Substitutions in a nanobody against a VWFA domain-containing protein

The starting design was a 116-residue nanobody modelled against a largely helical face of its target, a VWFA domain-containing protein. Every structure and effect described here was predicted, and none rests on a binding measurement. Numbering runs sequentially along each chain rather than following an antibody scheme.

Target sequence: MPNPNRRHITVILDRSGSMDRIKDDAEGGLKAFLAAQHGHPAETLISLYQFDHRYDVVYEYRPLTDLPDFTLLPAGKTALLDAIGTTLTRMQDHLEAMPDGERPSEIIVVILTDGHENASTRWRSRTAIRHLIEEQTRHGWTFHYLDATPDAFTNAAHLGIRPDTTLRFSTDRTAEALARLGRVTSHGEQGFTDDDRDATSH

Starting nanobody: QVQLQESGGGLVQAGGSLRLSCVASGRTSGIILNVWFRQAPGKERKFVAAISRYGTTYAESVKGRFTISRDNAKNTVHLQMNSLKPEDTAVYYCHSIHYKEAAEYWGKGTQVTVSS

Predicted structure:
């Protein structure tokens, strides 16, 4: 049986070249988002992955009290489907290897991007990724999708992510978007409100 | 490559039962999900039930009537369908995602017809 006092937050962070415009706010806002998780009563483990046309494991399954620092160095293209597929595959392998008493009872995946998919070479089927996300959602995983493009809700729908866990943000509201995510995830809320949407986009 | 083969469909009276099977062959190492979908004539394909290492899930319309199970030794997924209704009439498809090949696979489907 999963551990009801443990949760896992996975962050899939876009570092493509267009992220350069919001680098400082994304870096600082994400660090503040992670710090806000101390407000949640469960033991929280954090995994952080960065992607452009490449994929990097920054760290995996680290306690909040032992998170390495990180730097966002934007460059490259946007292999979003590969990043999602690779991350979910790694998570499934890791969860399979865990003893039942160590498995988290709550699993949250955060995707932060400011670009459109344009570089995936392994996970080319958006439909395959959508079905994978939908299945994990049916098993109680929560996917938060934060997207700086005007197409955020269309992009989320194509990925199978619910509108109430999707947030479009204007680039000058990046820190606000991550603060709203911090509230939703640290307070055990199921999704964003209309106030959240109004606060993060023009 | 993975091939998925469904069997066990047919004609049954309302209130009856059927057991569907889906056998996976080929490169089956790396299959993440085993899912049943169904498609009624003129309708979109809809989720029915799924089984993974995390447990089972069901569409609300089939909860308590259908049971999904898996026999890993035979690479087979079953769908036990009880208390069948005319609304369950559809082609039933087996579906898998293979994470090592980053691909999805579908069976050819098996017809289930529930008469009044």
């Amino acid at each position: 049986m999963p551990n009801p006092n443990r949760r896992h937050i996975t962050v899939i962070l876009d570092r493509s070249g267009s992220m350069d415009r919001i680098k400082d706010d994304a870096e600082g806002g994400l660090k503040a988002f992670l710090a806000a998780q101390h407000g949640h009563p469960a033991e929280t483990l954090i995994s952080l992955y960065q992607f452009d046309h490449r994929y990097d494991v920054v760290y995996e399954y680290r306690p909040l009290t032992d998170l390495p620092d990180f730097t966002l160095l934007p460059a490259g293209k946007t292999a979003l489907l590969d990043a999602i597929g690779t991350t979910l595959t790694r998570m499934q392998d890791h969860l399979e290897a865990m003893p039942d008493g160590e498995r988290p009872s709550e699993i949250i995946v955060v995707i932060l991007t400011d670009g459109h998919e344009n570089a995936s070479t392994r996970w080319r089927s958006r439909t395959a990724i959508r079905h994978l996300i939908e299945e994990q959602t049916r098993h109680g995983w929560t996917f938060h999708y934060l997207d700086a493009t005007p197409d955020a809700f269309t992009n989320a729908a194509h990925l199978g992510i619910r509108p109430d866990t999707t947030l479009r943000f204007s680039t000058d509201r990046t820190a606000e978007a991550l603060a709203r995510l911090g509230r939703v995830t640290s307070h055990g809320e199921q999704g964003f409100t209309d106030d959240d949407r109004d606060a993060t986009s023009h | 490559q993975v091939q998925l083969q469904e069997s066990g469909g047919g004609l049954v009276q309302a209130g009856g039962s059927l057991r569907l099977s889906c056998v996976a062959s080929g490169r089956t190492s790396g299959i993440i999900l085993n899912v049943w979908f169904r498609q009624a004539p003129g309708k979109e394909r809809k989720f029915v039930a799924a089984i993974s290492r995390y447990g089972t899930t069901y569409a609300e319309s089939v909860k308590g009537r259908f049971t999904i199970s898996r026999d890993n030794a035979k690479n087979t997924v079953h769908l036990q369908m009880n208390s069948l209704k005319p609304e369950d009439t559809a082609v039933y498809y087996c579906h898998s995602i293979h994470y090592k090949e980053a691909a999805e696979y579908w069976g050819k489907g098996t017809q289930v017809t529930v008469s009044s």

The nanobody's CDR1 lay against target L132 and E135, its CDR2 reached from Q92 and E96 across to H139 and W141, and its CDR3 covered T89, the loop residues R122 and W123, and the helix around H131. Framework residues F47 and W106 rested on target R138 and H131, respectively. Each round altered the parent, meaning the best design so far.

The first round changed A to M at position 102, which was predicted to destabilize the complex. This CDR3 alanine had nestled against target R122 and W123, whereas the methionine variant had no reliable docked position. A long side chain may not fit so close to that loop.

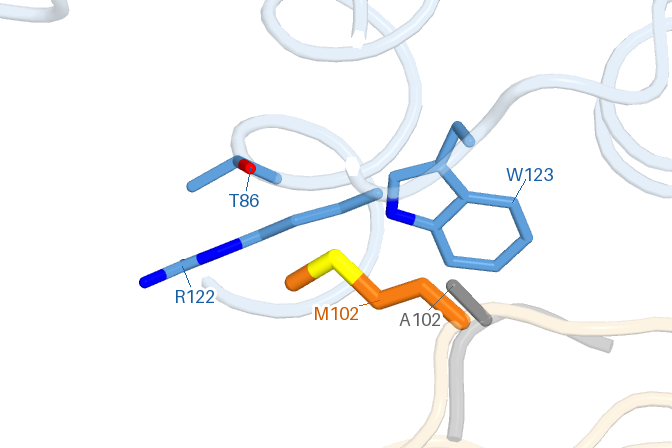
A to M at position 102 near target R122 and W123, with the old side chain gray, the new one orange and target residues blue. Dashes in these pictures mark polar contacts in a single prediction; the description keeps to bonds found in a majority of the models.

Round two combined I to F at position 32 with Y to R at position 99, and scored below the parent. In CDR1, I32 had touched target L132; in CDR3, Y99 had lain on target T89 and made a backbone hydrogen bond to R122. The variant could not be placed with confidence, and either substitution could have been responsible.

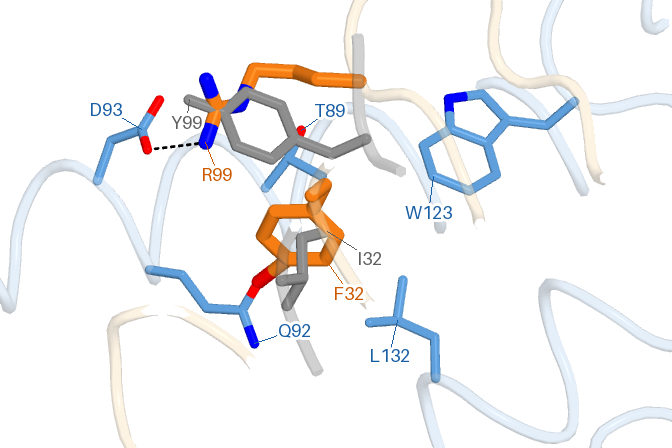
I to F at position 32 and Y to R at position 99, with target T89, D93 and L132.

Round three paired H to S at position 98 with Y to R at position 99, and predicted binding was greatly improved. R99 kept the contact with target T89, added W123 and formed a salt bridge with D93, which a neutral tyrosine cannot do. H98 had made no consistent contact, and S98 only grazed target W123. Elsewhere, binder T57 gained a hydrogen bond to target R138, while binder K100 and E104 lost theirs to R122 and H131. The new charge pair is a plausible explanation, although neither substitution was tested alone. This variant became the parent.

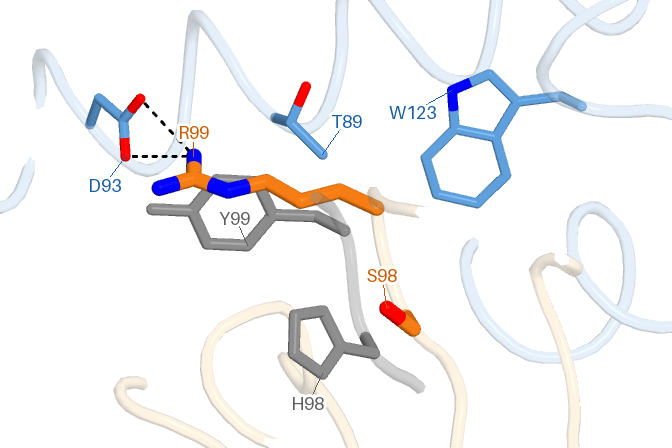
H to S at position 98 and Y to R at position 99, with target T89, D93 and W123.

In round four, S to T at position 52 gave what was expected to be a much weaker binder. The CDR2 serine had only brushed target E135 and H139, yet threonine left the binding mode uncertain. Its extra methyl group may crowd the site or disturb the loop.

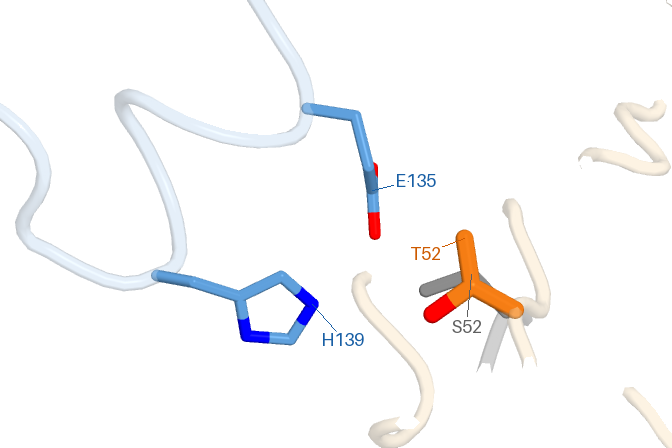
S to T at position 52, beside target E135 and H139.

Round five changed Y to H at position 54, and predicted binding was reduced. The CDR2 tyrosine had spanned target Q92, L95, Q136, H139 and W141, but histidine retained only Q92. Binder I32 and R99 also lost touch with target L132 and W123, respectively. The smaller, more polar ring probably filled this partly hydrophobic patch poorly.

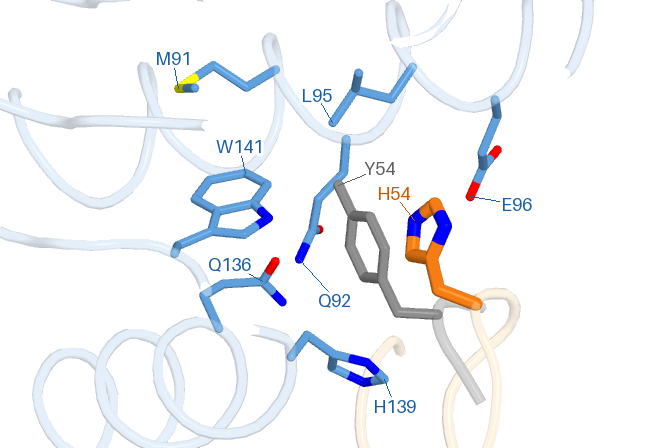
Y to H at position 54, among target Q92, L95, Q136, H139 and W141.

A to L at position 50, in round six, was predicted to destabilize the complex severely. The alanine, in CDR2, had been just within reach of target E135, and no dependable placement emerged with leucine. Light contact need not mean spare room, and a bulky hydrocarbon may also be a poor neighbor for a carboxylate.

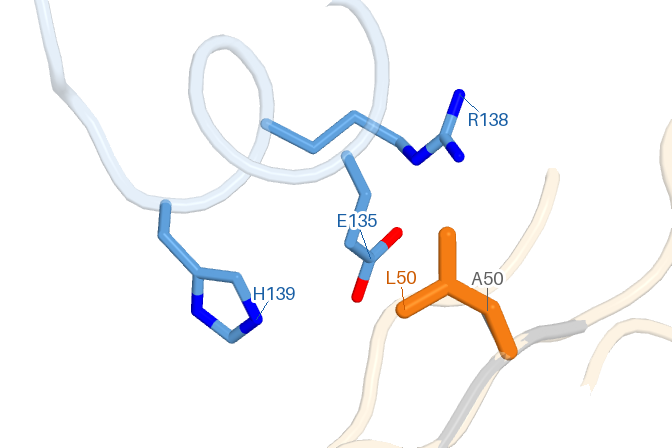
A to L at position 50, laid onto the parent's pose near target E135, R138 and H139.

Round seven made Y to F at position 54 and R to L at position 99, and scored far below the parent. Phenylalanine held on to target Q92, L95 and H139 but lost Q136 and W141. Leucine still lay against target T89 and W123 but could not pair with D93. Binder K100 regained its backbone bond to target R122, while binder I32 left L132. Losing the hydroxyl, the charge or both could explain the drop.

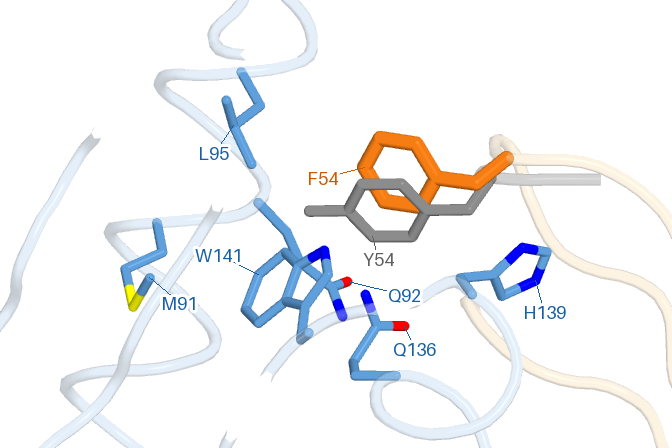
Y to F at position 54, with target Q92, L95, Q136, H139 and W141.

With L to K at position 33 and I to Y at position 97 in round eight, predicted binding was much weaker. CDR1's L33 had rested on target L132 and E135, and CDR3's I97 on target A128 and L132. The variant had no convincing docked arrangement. A charge and a large ring may each be awkward around that target leucine, but their effects could not be separated.

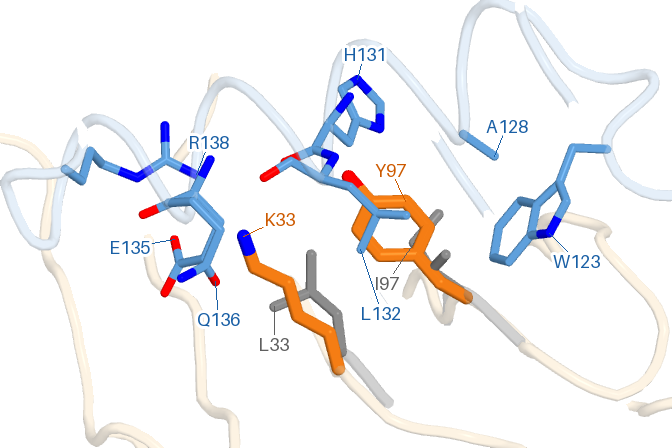
L to K at position 33 and I to Y at position 97, laid onto the parent's pose near target A128, L132 and E135.

Round nine changed R to Y at position 53, and the variant was expected to be a much stronger binder. The CDR2 arginine had formed a salt bridge with target E96. Tyrosine gave that up but lay across target Q92 and E96 and hydrogen-bonded to target R103. Binder S52 gained a hydrogen bond to target E135 as binder T57 lost one. Binder Y54 and R99 added backbone bonds to target H139 and R122, respectively, though R99 left W123. A broad ring with a polar tip seems to suit this spot better than a flexible positive side chain near another arginine. This became the new parent.

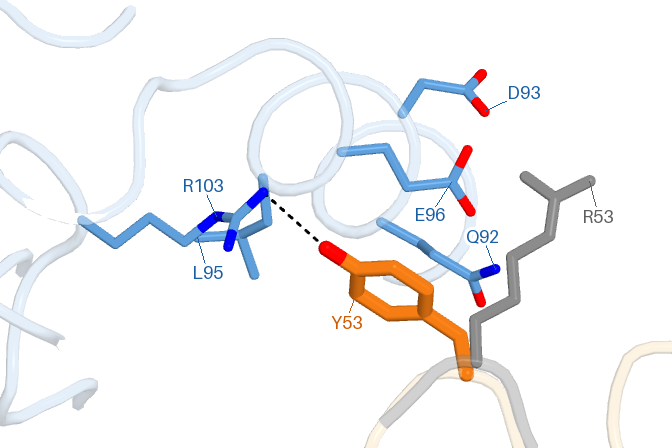
R to Y at position 53, with target Q92, E96 and R103.

Round ten, T to S at position 57 with I to H at position 97, scored well below the new parent. CDR2's T57 had hydrogen-bonded to target R138 and touched H139, while binder I97 had sat among target W123, A128, H131 and L132. The variant's position on the target was unresolved. Both substitutions reduce hydrophobic character, which may have loosened the fit.

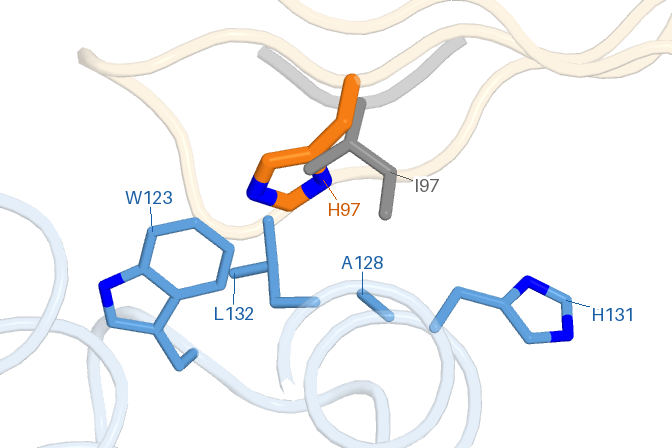
I to H at position 97, laid onto the parent's pose among target W123, A128, H131 and L132.

In round eleven, S to D at position 52 and G to N at position 55 sharply reduced predicted binding. Binder S52 had hydrogen-bonded to target E135, and G55 had skimmed target E135 and H139. No trustworthy complex was obtained. Aspartate could repel the glutamate, and replacing glycine could strain the CDR2 turn.

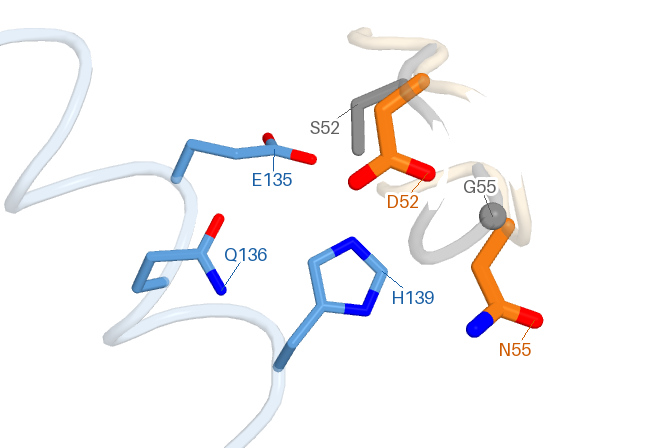
S to D at position 52 and G to N at position 55, laid onto the parent's pose near target E135 and H139.

Round twelve introduced Y to S at position 53 and Y to H at position 54, and was predicted to destabilize the complex greatly. Serine hydrogen-bonded to target E96 but no longer reached Q92 or R103. Histidine kept target Q92 and H139 while losing L95, Q136, W141 and the backbone bond to H139. A regained hydrogen bond from binder T57 to target E135 apparently could not offset the lost aromatic surface.

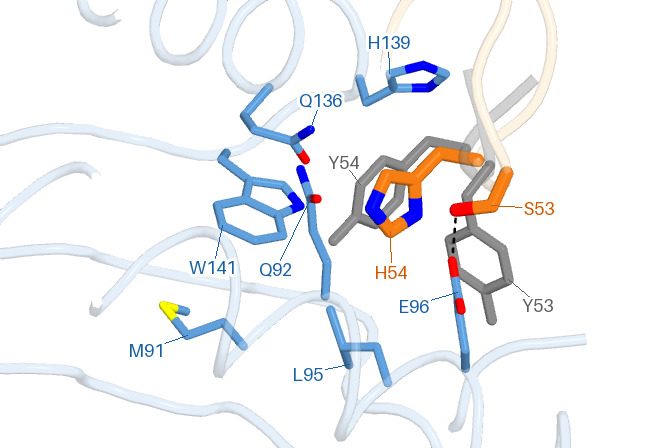
Y to S at position 53 and Y to H at position 54, with target Q92, L95, E96, H139 and W141.

After A to Y at position 103 in round thirteen, predicted binding was essentially unchanged. The CDR3 alanine had made glancing contact with target W123 and A128, and tyrosine settled on S125 instead. Binder T57 replaced S52 as the hydrogen-bond partner of target E135, and binder Y54 lost its backbone bond to target H139. The ring seemed to be accommodated without net benefit, so the parent was kept.

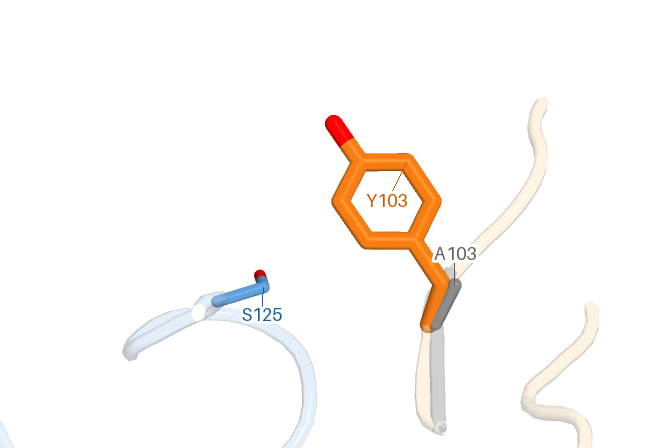
A to Y at position 103, beside target S125.

Round fourteen changed L to A at position 33, giving a variant expected to be a far weaker binder. The leucine had covered target L132 and E135, and with alanine the nanobody could not be docked reliably. The nonpolar bulk of L33 probably helps seat the binder on this helix.

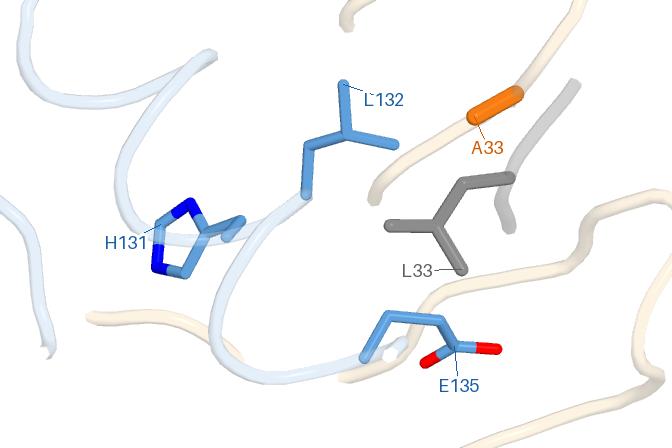
L to A at position 33, near target H131, L132 and E135.

Round fifteen combined R to L at position 99 with K to R at position 100, and predicted binding was weaker. Leucine touched target T89, Q92, W123 and L132. R100, where lysine had scarcely met the target, took over the salt bridge to D93 and the backbone bond to R122 from position 99. Among other shifts, binder Y54 gained a hydrogen bond to target Q92, while binder I32 and S52 lost their contact with L132 and bond to E135, respectively. The contacts do not clearly explain the decline, but preserving the salt bridge was not enough.

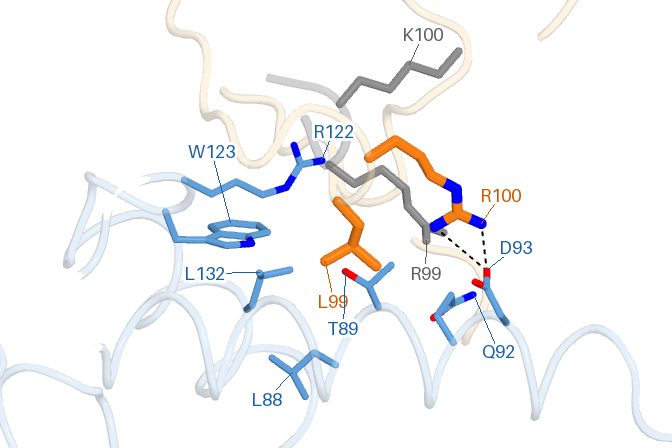
R to L at position 99 and K to R at position 100, with target T89, D93, R122 and W123.

The best design was the parent from round nine, carrying R to Y at position 53, H to S at position 98 and Y to R at position 99. It scored far above the starting design, and its interface was modelled with confidence.

Final nanobody: QVQLQESGGGLVQAGGSLRLSCVASGRTSGIILNVWFRQAPGKERKFVAAISYYGTTYAESVKGRFTISRDNAKNTVHLQMNSLKPEDTAVYYCHSISRKEAAEYWGKGTQVTVSS

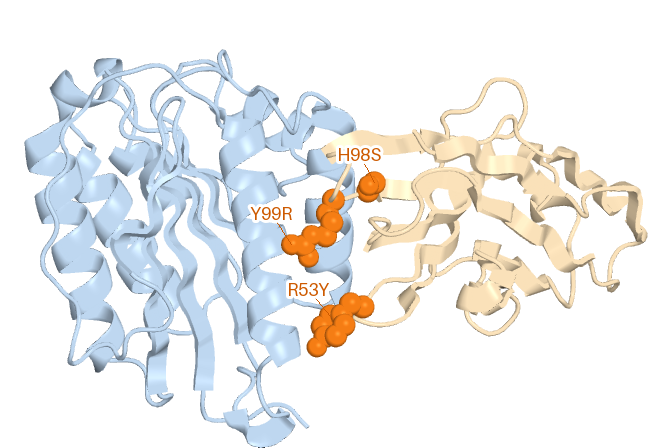
The whole final complex, with the target pale blue, the binder pale orange and the side chains that differ from the start as orange spheres.

Against this target, the predictions favor tyrosines at binder positions 53 and 54, the first reaching target E96 and R103 and the second covering L95, H139 and W141. They favor arginine at position 99, facing target D93, in combination with serine at 98. Around target L132 they favor the aliphatic I32, L33 and I97, with the clearest evidence for L33. Binder T57 on target R138, and binder H95 and W106 on target H131, complete the modelled core, although their individual contributions were not isolated.

The predictions also favor small residues at binder positions 50, 52 and 102, while position 103 tolerates a ring without gain. They argue against shrinking L33 or Y54 and, less directly, against moving the arginine from 99 to 100 or placing an acid beside target E135.